An exposed tryptophan and a proline offer a small nonpolar patch on a surface otherwise crowded with arginines and acidic side chains. A binder has to cover that patch while finding partners for the charged groups around it, which are costly to take out of water. The site belongs to Glutaredoxin.1 from Actinomycetes, and the binder is an antibody Fv.

Target sequence: MHDNDSDARVDRLTVYGASWCPDVRRSRALLDRTGIDYDYVDVEADSAAEERVRALQNGARRIPTLLWPDGSHLVEPSDDELSARLV

Starting design: VH: QVQLVQSGAEVKKPGSSVKVSCKASGGTSSSYAVSWVRQAPGQGLEYLGYIITKSGYTNYNEKFKGRVTITADKSTSTAYMELSSLRSEDTAVYYCARGSGGEYIDIFELDVWGQGTMVTVSS VL: DVVMTQSPLSLPVTLGQPASISCRSSQSLLDSDGNNQLNWFQQRPGQSPRRLIYKVSNRDSGVPDRFSGSGSGTDFTLKISRVEAEDVGVYYCMQALRSLRTFGQGTKLEIK

The predicted pose of the binder on its target:
Amino acid sequence: MHDNDSDARVDRLTVYGASWCPDVRRSRALLDRTGIDYDYVDVEADSAAEERVRALQNGARRIPTLLWPDGSHLVEPSDDELSARLV
Amino acid sequence: QVQLVQSGAEVKKPGSSVKVSCKASGGTSSSYAVSWVRQAPGQGLEYLGYIITKSGYTNYNEKFKGRVTITADKSTSTAYMELSSLRSEDTAVYYCARGSGGEYIDIFELDVWGQGTMVTVSS
Amino acid sequence: DVVMTQSPLSLPVTLGQPASISCRSSQSLLDSDGNNQLNWFQQRPGQSPRRLIYKVSNRDSGVPDRFSGSGSGTDFTLKISRVEAEDVGVYYCMQALRSLRTFGQGTKLEIK
Repeated sequence: MHDNDSDARVDRLTVYGASWCPDVRRSRALLDRTGIDYDYVDVEADSAAEERVRALQNGARRIPTLLWPDGSHLVEPSDDELSARLV
Repeated sequence: QVQLVQSGAEVKKPGSSVKVSCKASGGTSSSYAVSWVRQAPGQGLEYLGYIITKSGYTNYNEKFKGRVTITADKSTSTAYMELSSLRSEDTAVYYCARGSGGEYIDIFELDVWGQGTMVTVSS
Repeated sequence: DVVMTQSPLSLPVTLGQPASISCRSSQSLLDSDGNNQLNWFQQRPGQSPRRLIYKVSNRDSGVPDRFSGSGSGTDFTLKISRVEAEDVGVYYCMQALRSLRTFGQGTKLEIK
């Protein structure tokens, strides 16, 4: 859906990140421990994903960025912030 | 053995900008993080941010509120840090740092440091 | 933000005597791989910082074995078993749990 990539909703929790990033690894480890299904998208391999991350952040590209099906998102959350969102 | 050589000292007026360069030699061409750290006279180390040289991704210390911009030029193996809207409290030595590992070592290590660039902001 | 607090900030030591520097973080530095992401740096007068120790207790190449690190979670210690003249400088702890690092305030080690 190229026409709607910037406005597209995700089907489930999606984590945008890069494997080198300690912040991404930390948030993914928390998600993995909870057993929540999520998609992972490497923003260095997917230019549309990078643009979506920038669109959520007024041009910034901080990672991890977590996007829920309802359109809400978190950027670089602490484990406490992410845990609170998962309840 | 990676070496980092920085540009020379700068004297600036309040409200202007400064751009410091950091040229790497002896490293591999793989992706790595170049970090920037500053130290005001007689004070401690303060982390400014980093760039991932392969992708151009950056992240910045929020304290600087969009005044810092970090860039890289892969063709010259050079990273840059630009600080705008300079104030007297920005007077500091500015260091670049990165990992010494070449191939697939943790790219966020800070075991190689540049010699530092003194930036003096005075009216 | 992860706040790093060092003590003491000034540490006068007699040559040949031990020195101990404390570093406390506002959050646990234990990562998902089981490593505590705490590094120690030395800055000699007029020089750039030099990493001494990474992941709490691993000495960098060329760092004398009189330097040792210990600790876990939020409390960490750098020890110098016998201070030598060349050890004069400022010592910093740094958290590497987050990609945006933070340093402690520094501990200035001086020979008295």

Numbering is sequential along each chain. Binder residues are marked VH or VL, and unmarked residues are the target's. All structures and outcomes here are computed, not measured. Each step is compared with the reference, the best design so far.

## Step 1: VL 99

With VL S99->H, binding is expected to decrease relative to the reference. The serine rests against P22 and hydrogen-bonds to D23 through both backbone and side chain. The variant cannot be placed reliably, perhaps because an imidazole is too large for this spot. The serine stays.

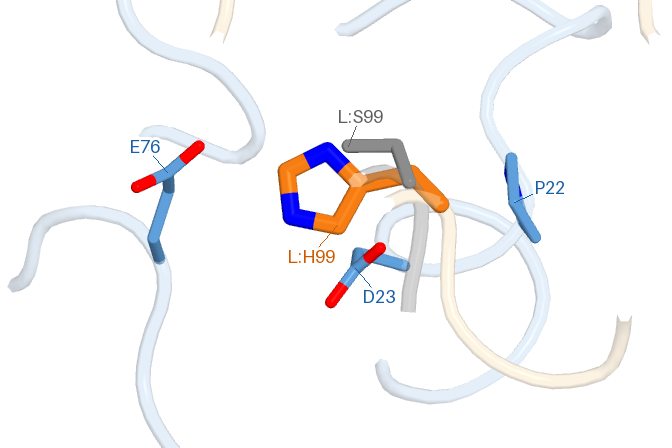
VL S99->H beside P22, D23 and E76, with the old side chain gray, the new one orange and target residues blue. Throughout, dashed lines are the polar contacts of just the one model drawn; some don't hold up in repeat predictions, and the text doesn't count them.

## Step 2: VH 52 and 108

With VH I52->V/F108->Y, predicted binding comes out weaker, and the pair is dropped. Both original residues lie against W20, and VH F108 also meets P22. Shortening one and adding a hydroxyl to the other may spoil this nonpolar cover, but no dependable pose emerges to show it.

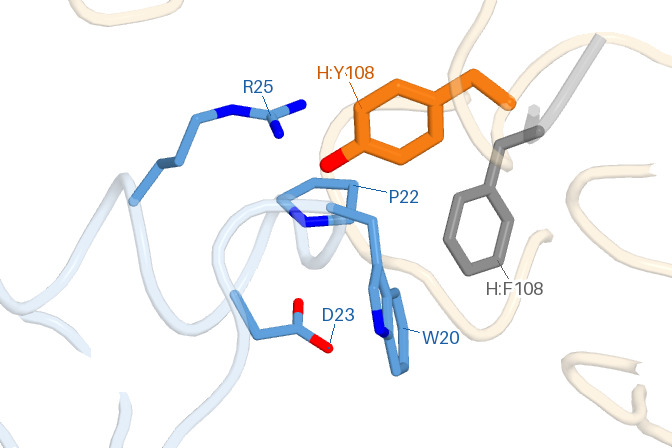
VH F108->Y laid onto the earlier pose, near W20, P22, D23 and R25.

## Step 3: VH 52

With VH I52->L, the modelled hold on the target loosens sharply, and the binder's position becomes uncertain. Leucine matches isoleucine in size but branches farther from the backbone, so packing against W20 probably depends on shape. Isoleucine is retained.

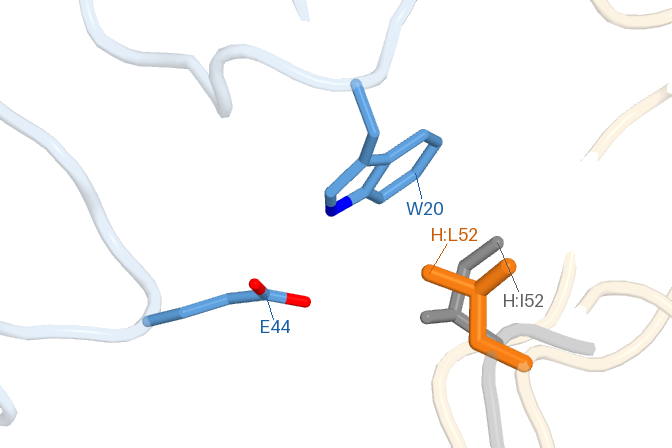
VH I52->L with W20 and E44.

## Step 4: VH 55 and 59

Introduced into the binder, VH S55->Y/N59->H gives a lower predicted affinity. In the reference, VH S55 hydrogen-bonds to E44 and VH N59 to E76. Larger rings may not reproduce those bonds, though the variant's geometry is unresolved. Neither replacement is kept.

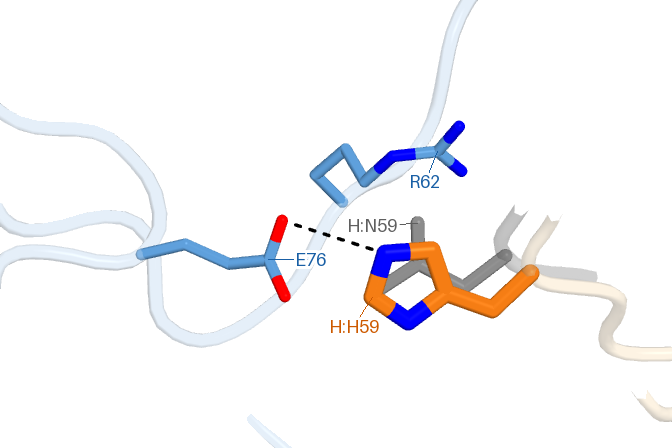
VH N59->H with R62 and E76.

## Step 5: VH 55

Note: VH S55->N is expected to leave the complex about as stable as before. Asparagine preserves the hydrogen bond and packing with E44, and a backbone hydrogen bond to R61 appears. The added contact brings no evident gain, so the reference stands.

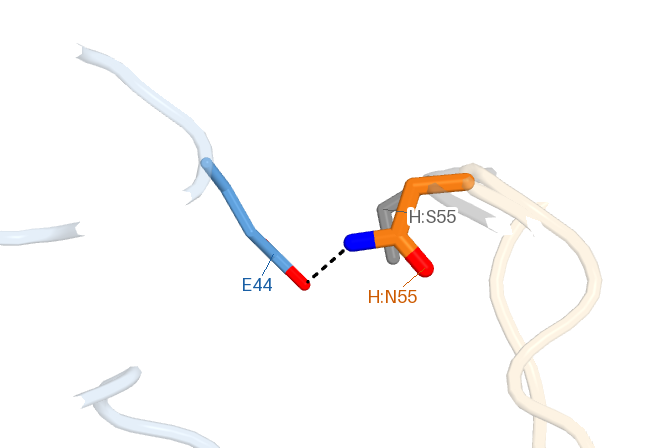
VH S55->N beside E44.

## Step 6: VH 59 and 107

Once VH N59->F/I107->Y is in place, binding is expected to fall far below the reference. Phenylalanine cannot make the asparagine's hydrogen bond to E76, and tyrosine may crowd W20 where isoleucine fits. With no trustworthy pose, these costs cannot be separated, and both replacements are discarded.

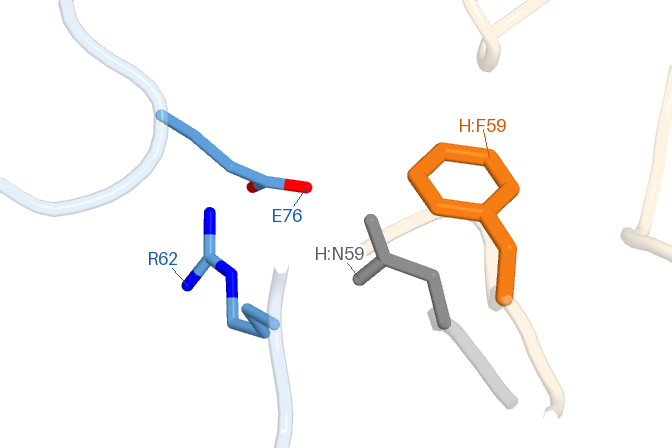
VH N59->F with R62 and E76.

## Step 7: VH 50 and VL 98

With VH Y50->M/VL R98->K, computed binding comes out much weaker. Methionine removes an aromatic neighbour of W20, while lysine keeps a positive charge where VL R98 sits against R26. The variant has no well-defined placement, so the cause stays open and the reference holds.

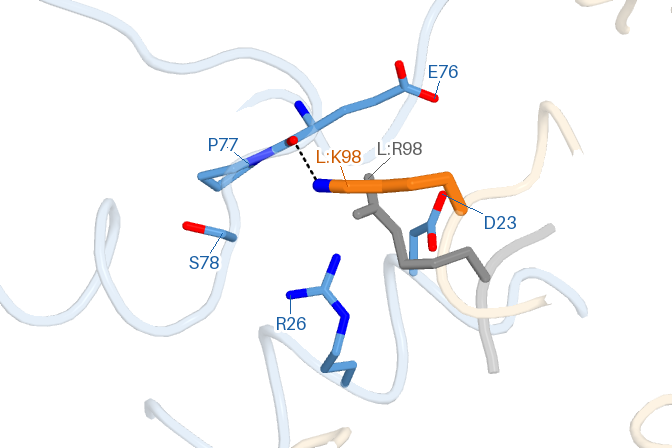
VL R98->K near D23, R26 and E76.

## Step 8: VL 98

With VL R98->H, the predicted hold is essentially unchanged. The binder adopts a different pose, in which histidine has no lasting target contact. Relief of the repulsion with R26 may offset the lost packing against it. The replacement is not carried forward.

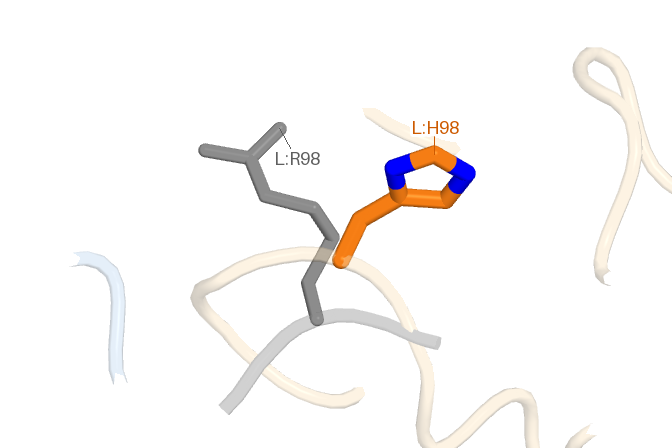
VL R98->H with the old binder laid onto the new pose and no target residue near enough to draw.

## Step 9: VH 108 and VL 98

VH F108->Y/VL R98->P gives a predicted affinity that is severely compromised. Tyrosine adds polarity where phenylalanine covers W20 and P22, and proline constrains the loop facing R26. Either could matter, but the complex is too uncertain to tell. The pair is set aside.

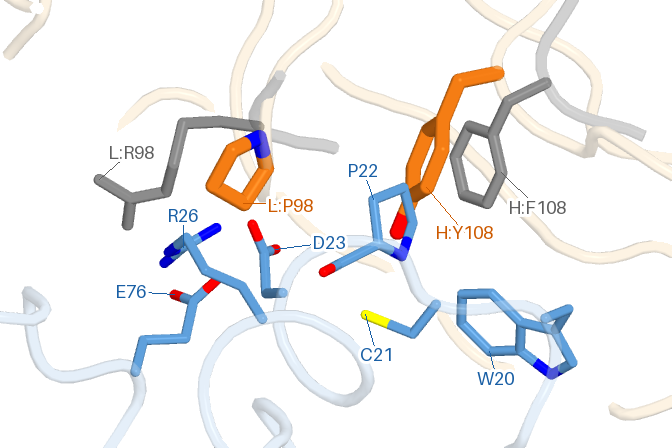
VH F108->Y/VL R98->P laid onto the earlier pose, near W20, P22, D23 and R26.

## Step 10: VH 31 and VL 32

Note: VH S31->D/VL S32->M is expected to strengthen the complex. VL S32 only grazes A29, whereas methionine packs against both A29 and R25. Its flexible nonpolar chain suits an alanine methyl and the hydrocarbon stem of an arginine. VH 31 has no persistent target contact before or after, so methionine is the likelier contributor, although it is not tested alone. This variant becomes the reference.

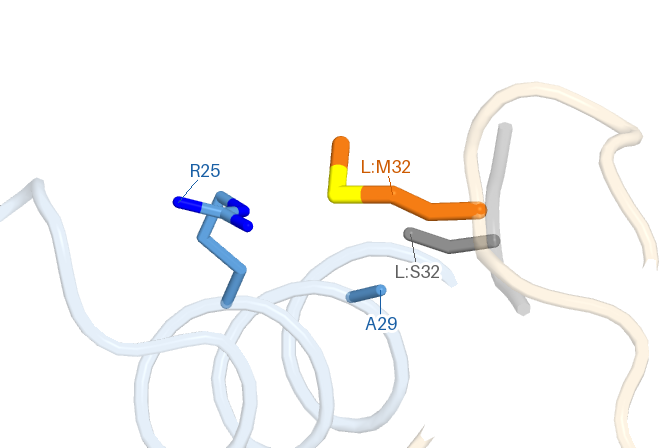
VL S32->M with R25 and A29.

## Step 11: VL 97 and 99

With VL L97->I/S99->T, binding is expected to decrease steeply relative to the new reference. VL L97 leans on R26, and VL S99 engages P22 and D23. Both replacements branch close to the backbone and may crowd the loop, though no reliable structure confirms this. Neither is adopted.

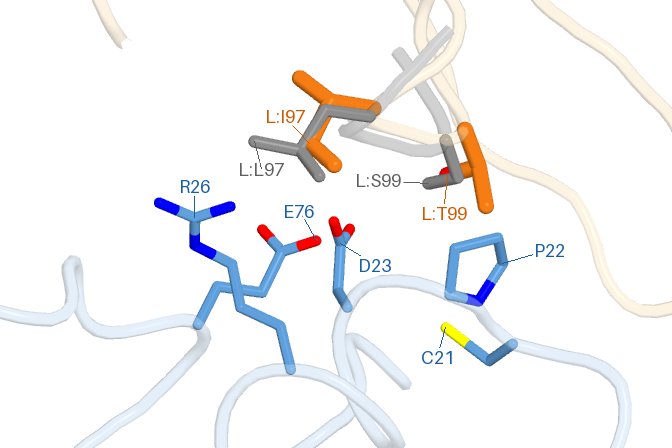
VL L97->I/S99->T near P22, D23 and R26.

## Step 12: VH 55

With VH S55->N on the current reference, predicted binding comes out stronger. As in step 5, asparagine keeps the hydrogen bond to E44 and adds a backbone bond to R61. This time the pose shifts, and R62 gains hydrogen bonds from VH Y57, VH N59 and the backbone of VH T58. The replacement's value thus appears to depend on the rest of the binder. It joins the reference.

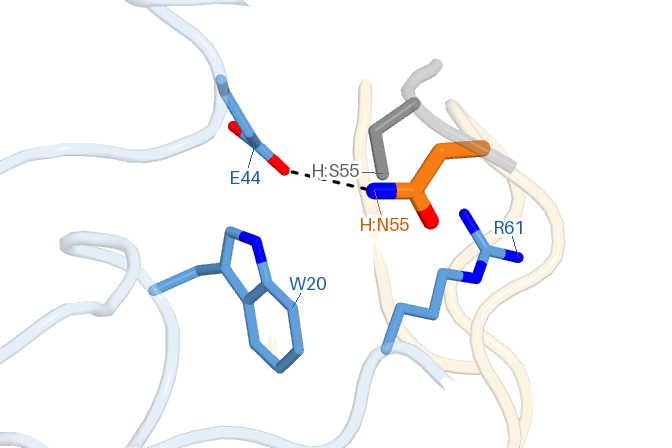
VH S55->N with W20, E44 and R61.

## Step 13: VL 98 and 99

With VL R98->L/S99->M, the modelled hold loosens greatly, and no pose is convincing. Leucine removes the like charge beside R26, but methionine lacks the hydroxyl that bonds to D23. That loss may dominate, in keeping with step 1. The reference is unchanged.

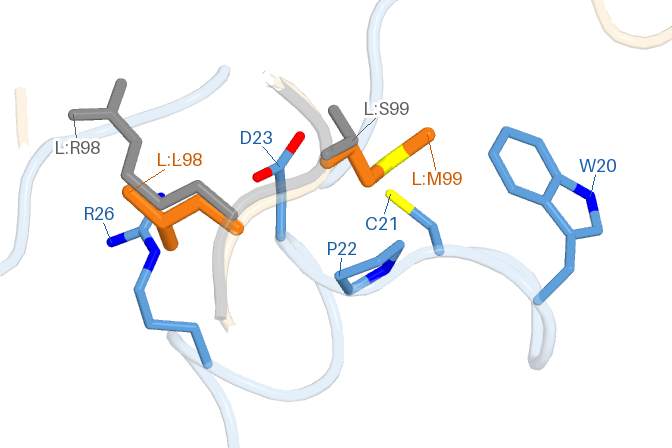
VL R98->L/S99->M laid onto the earlier pose, near P22, D23 and R26.

## Step 14: VH 55

Introduced alone, VH N55->Y gives a much poorer predicted affinity. Tyrosine lies against E44 and retains the backbone bond to R61, but the hydrogen bond to E44 disappears. Packing gained between VH Y50 and W20 does not compensate. The carboxylate seems to need a short donor such as serine or asparagine, and asparagine stays.

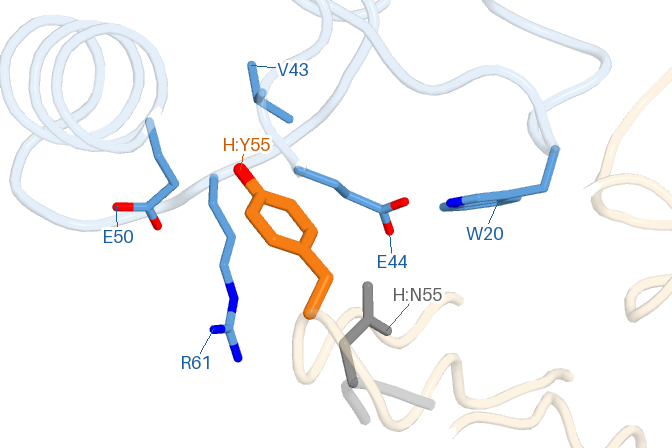
VH N55->Y near W20, E44 and R61.

## Step 15: VH 56 and VL 98

Note: VH G56->D/VL R98->S is expected to make the complex stronger. Serine hydrogen-bonds to R26, where arginine had pressed one positive charge against another. VH G56 by now only brushes R61, while aspartate forms a backbone hydrogen bond to it and brings negative charge to a basic region. VL Q27 also gains a hydrogen bond to D79. Neither replacement is isolated, and both enter the reference.

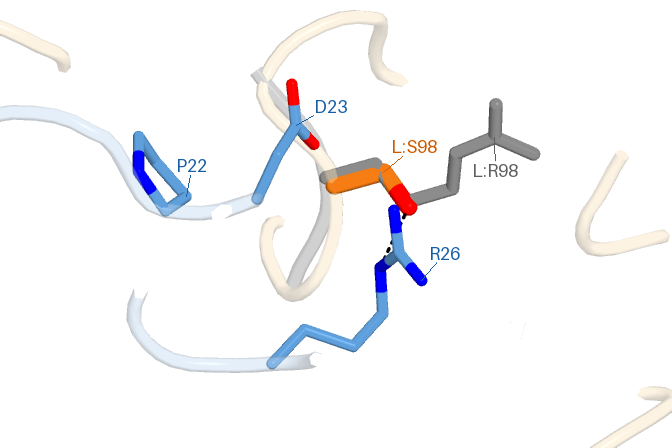
VL R98->S with P22, D23 and R26.

## Step 16: VH 57

Once VH Y57->M is made, binding is expected to decrease. Tyrosine spans W20, R61, R62 and I63, hydrogen-bonding to R62 and the I63 backbone, while methionine reaches only R61. The bonds from VH N55 to E44 and VH D56 to R61 also go, suggesting that the ring helps seat the loop. A new salt bridge from VH K54 to E44 and packing of VH I105 against S19 fall short of replacing them. Tyrosine is kept.

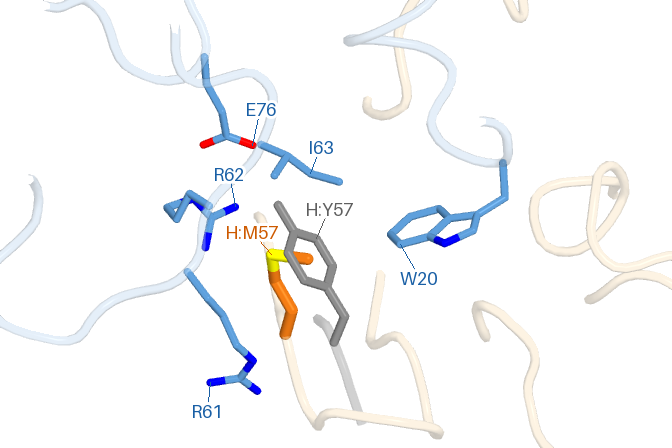
VH Y57->M among W20, R61, R62 and I63.

## Step 17: VH 50 and 107

With VH Y50->L/I107->V, computed binding comes out weaker. In the reference, VH I107 packs against W20 and VH Y50 just reaches it, but neither smaller residue keeps a steady contact. The bond from VH N59 to E76 is lost too. Salt bridges from VL D31 and VL D33 to R25 apparently cannot make up the difference, and the pair is dropped.

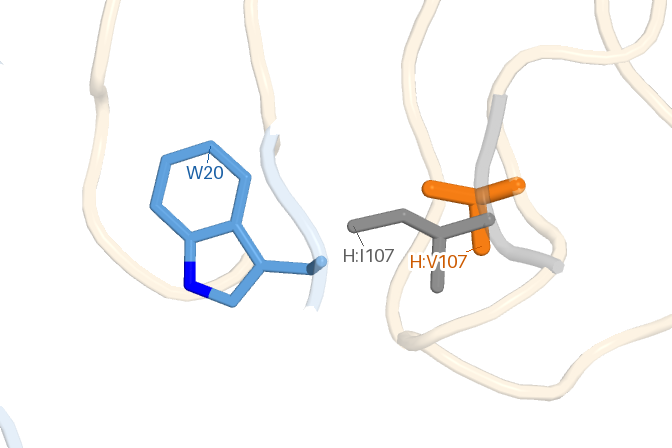
VH I107->V beside W20.

## The resulting design

The best design is the one from step 15, carrying VH S31->D/S55->N/G56->D and VL S32->M/R98->S. Its interface is confidently modelled, and it is predicted to bind far better than the start.

Final sequence: VH: QVQLVQSGAEVKKPGSSVKVSCKASGGTSSDYAVSWVRQAPGQGLEYLGYIITKNDYTNYNEKFKGRVTITADKSTSTAYMELSSLRSEDTAVYYCARGSGGEYIDIFELDVWGQGTMVTVSS VL: DVVMTQSPLSLPVTLGQPASISCRSSQSLLDMDGNNQLNWFQQRPGQSPRRLIYKVSNRDSGVPDRFSGSGSGTDFTLKISRVEAEDVGVYYCMQALSSLRTFGQGTKLEIK

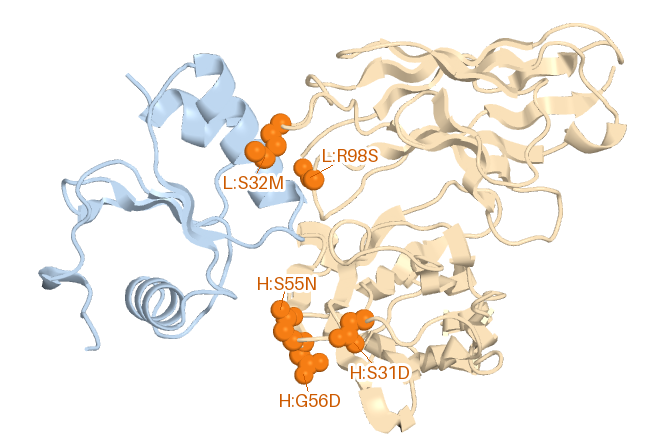
The whole final complex, with the target pale blue, the binder pale orange and side chains that differ from the start as orange spheres.

## What this target wants

The predictions favor a closely fitted nonpolar cover for W20, made of VH I52, Y57, I107 and F108. Branching appears to matter at VH 52, and tyrosine at VH 57 links this patch to the target loop from R61 to I63.

Around that core, they favor compact polar side chains: VH N55 for E44, VH N59 for R62 and E76, VL S99 for D23, and VL S98 for R26. VH D56 beside R61 and VL M32 along R25, R28 and A29 extend the interface, though like VL S98 they are supported only as members of pairs.

The predictions disfavor tyrosine at VH 55, larger residues at VL 99, and trimming or reshaping the side chains around W20. Removing the positive charge beside R26 is not sufficient by itself, and new salt bridges do not rescue the variants that give up packing on W20.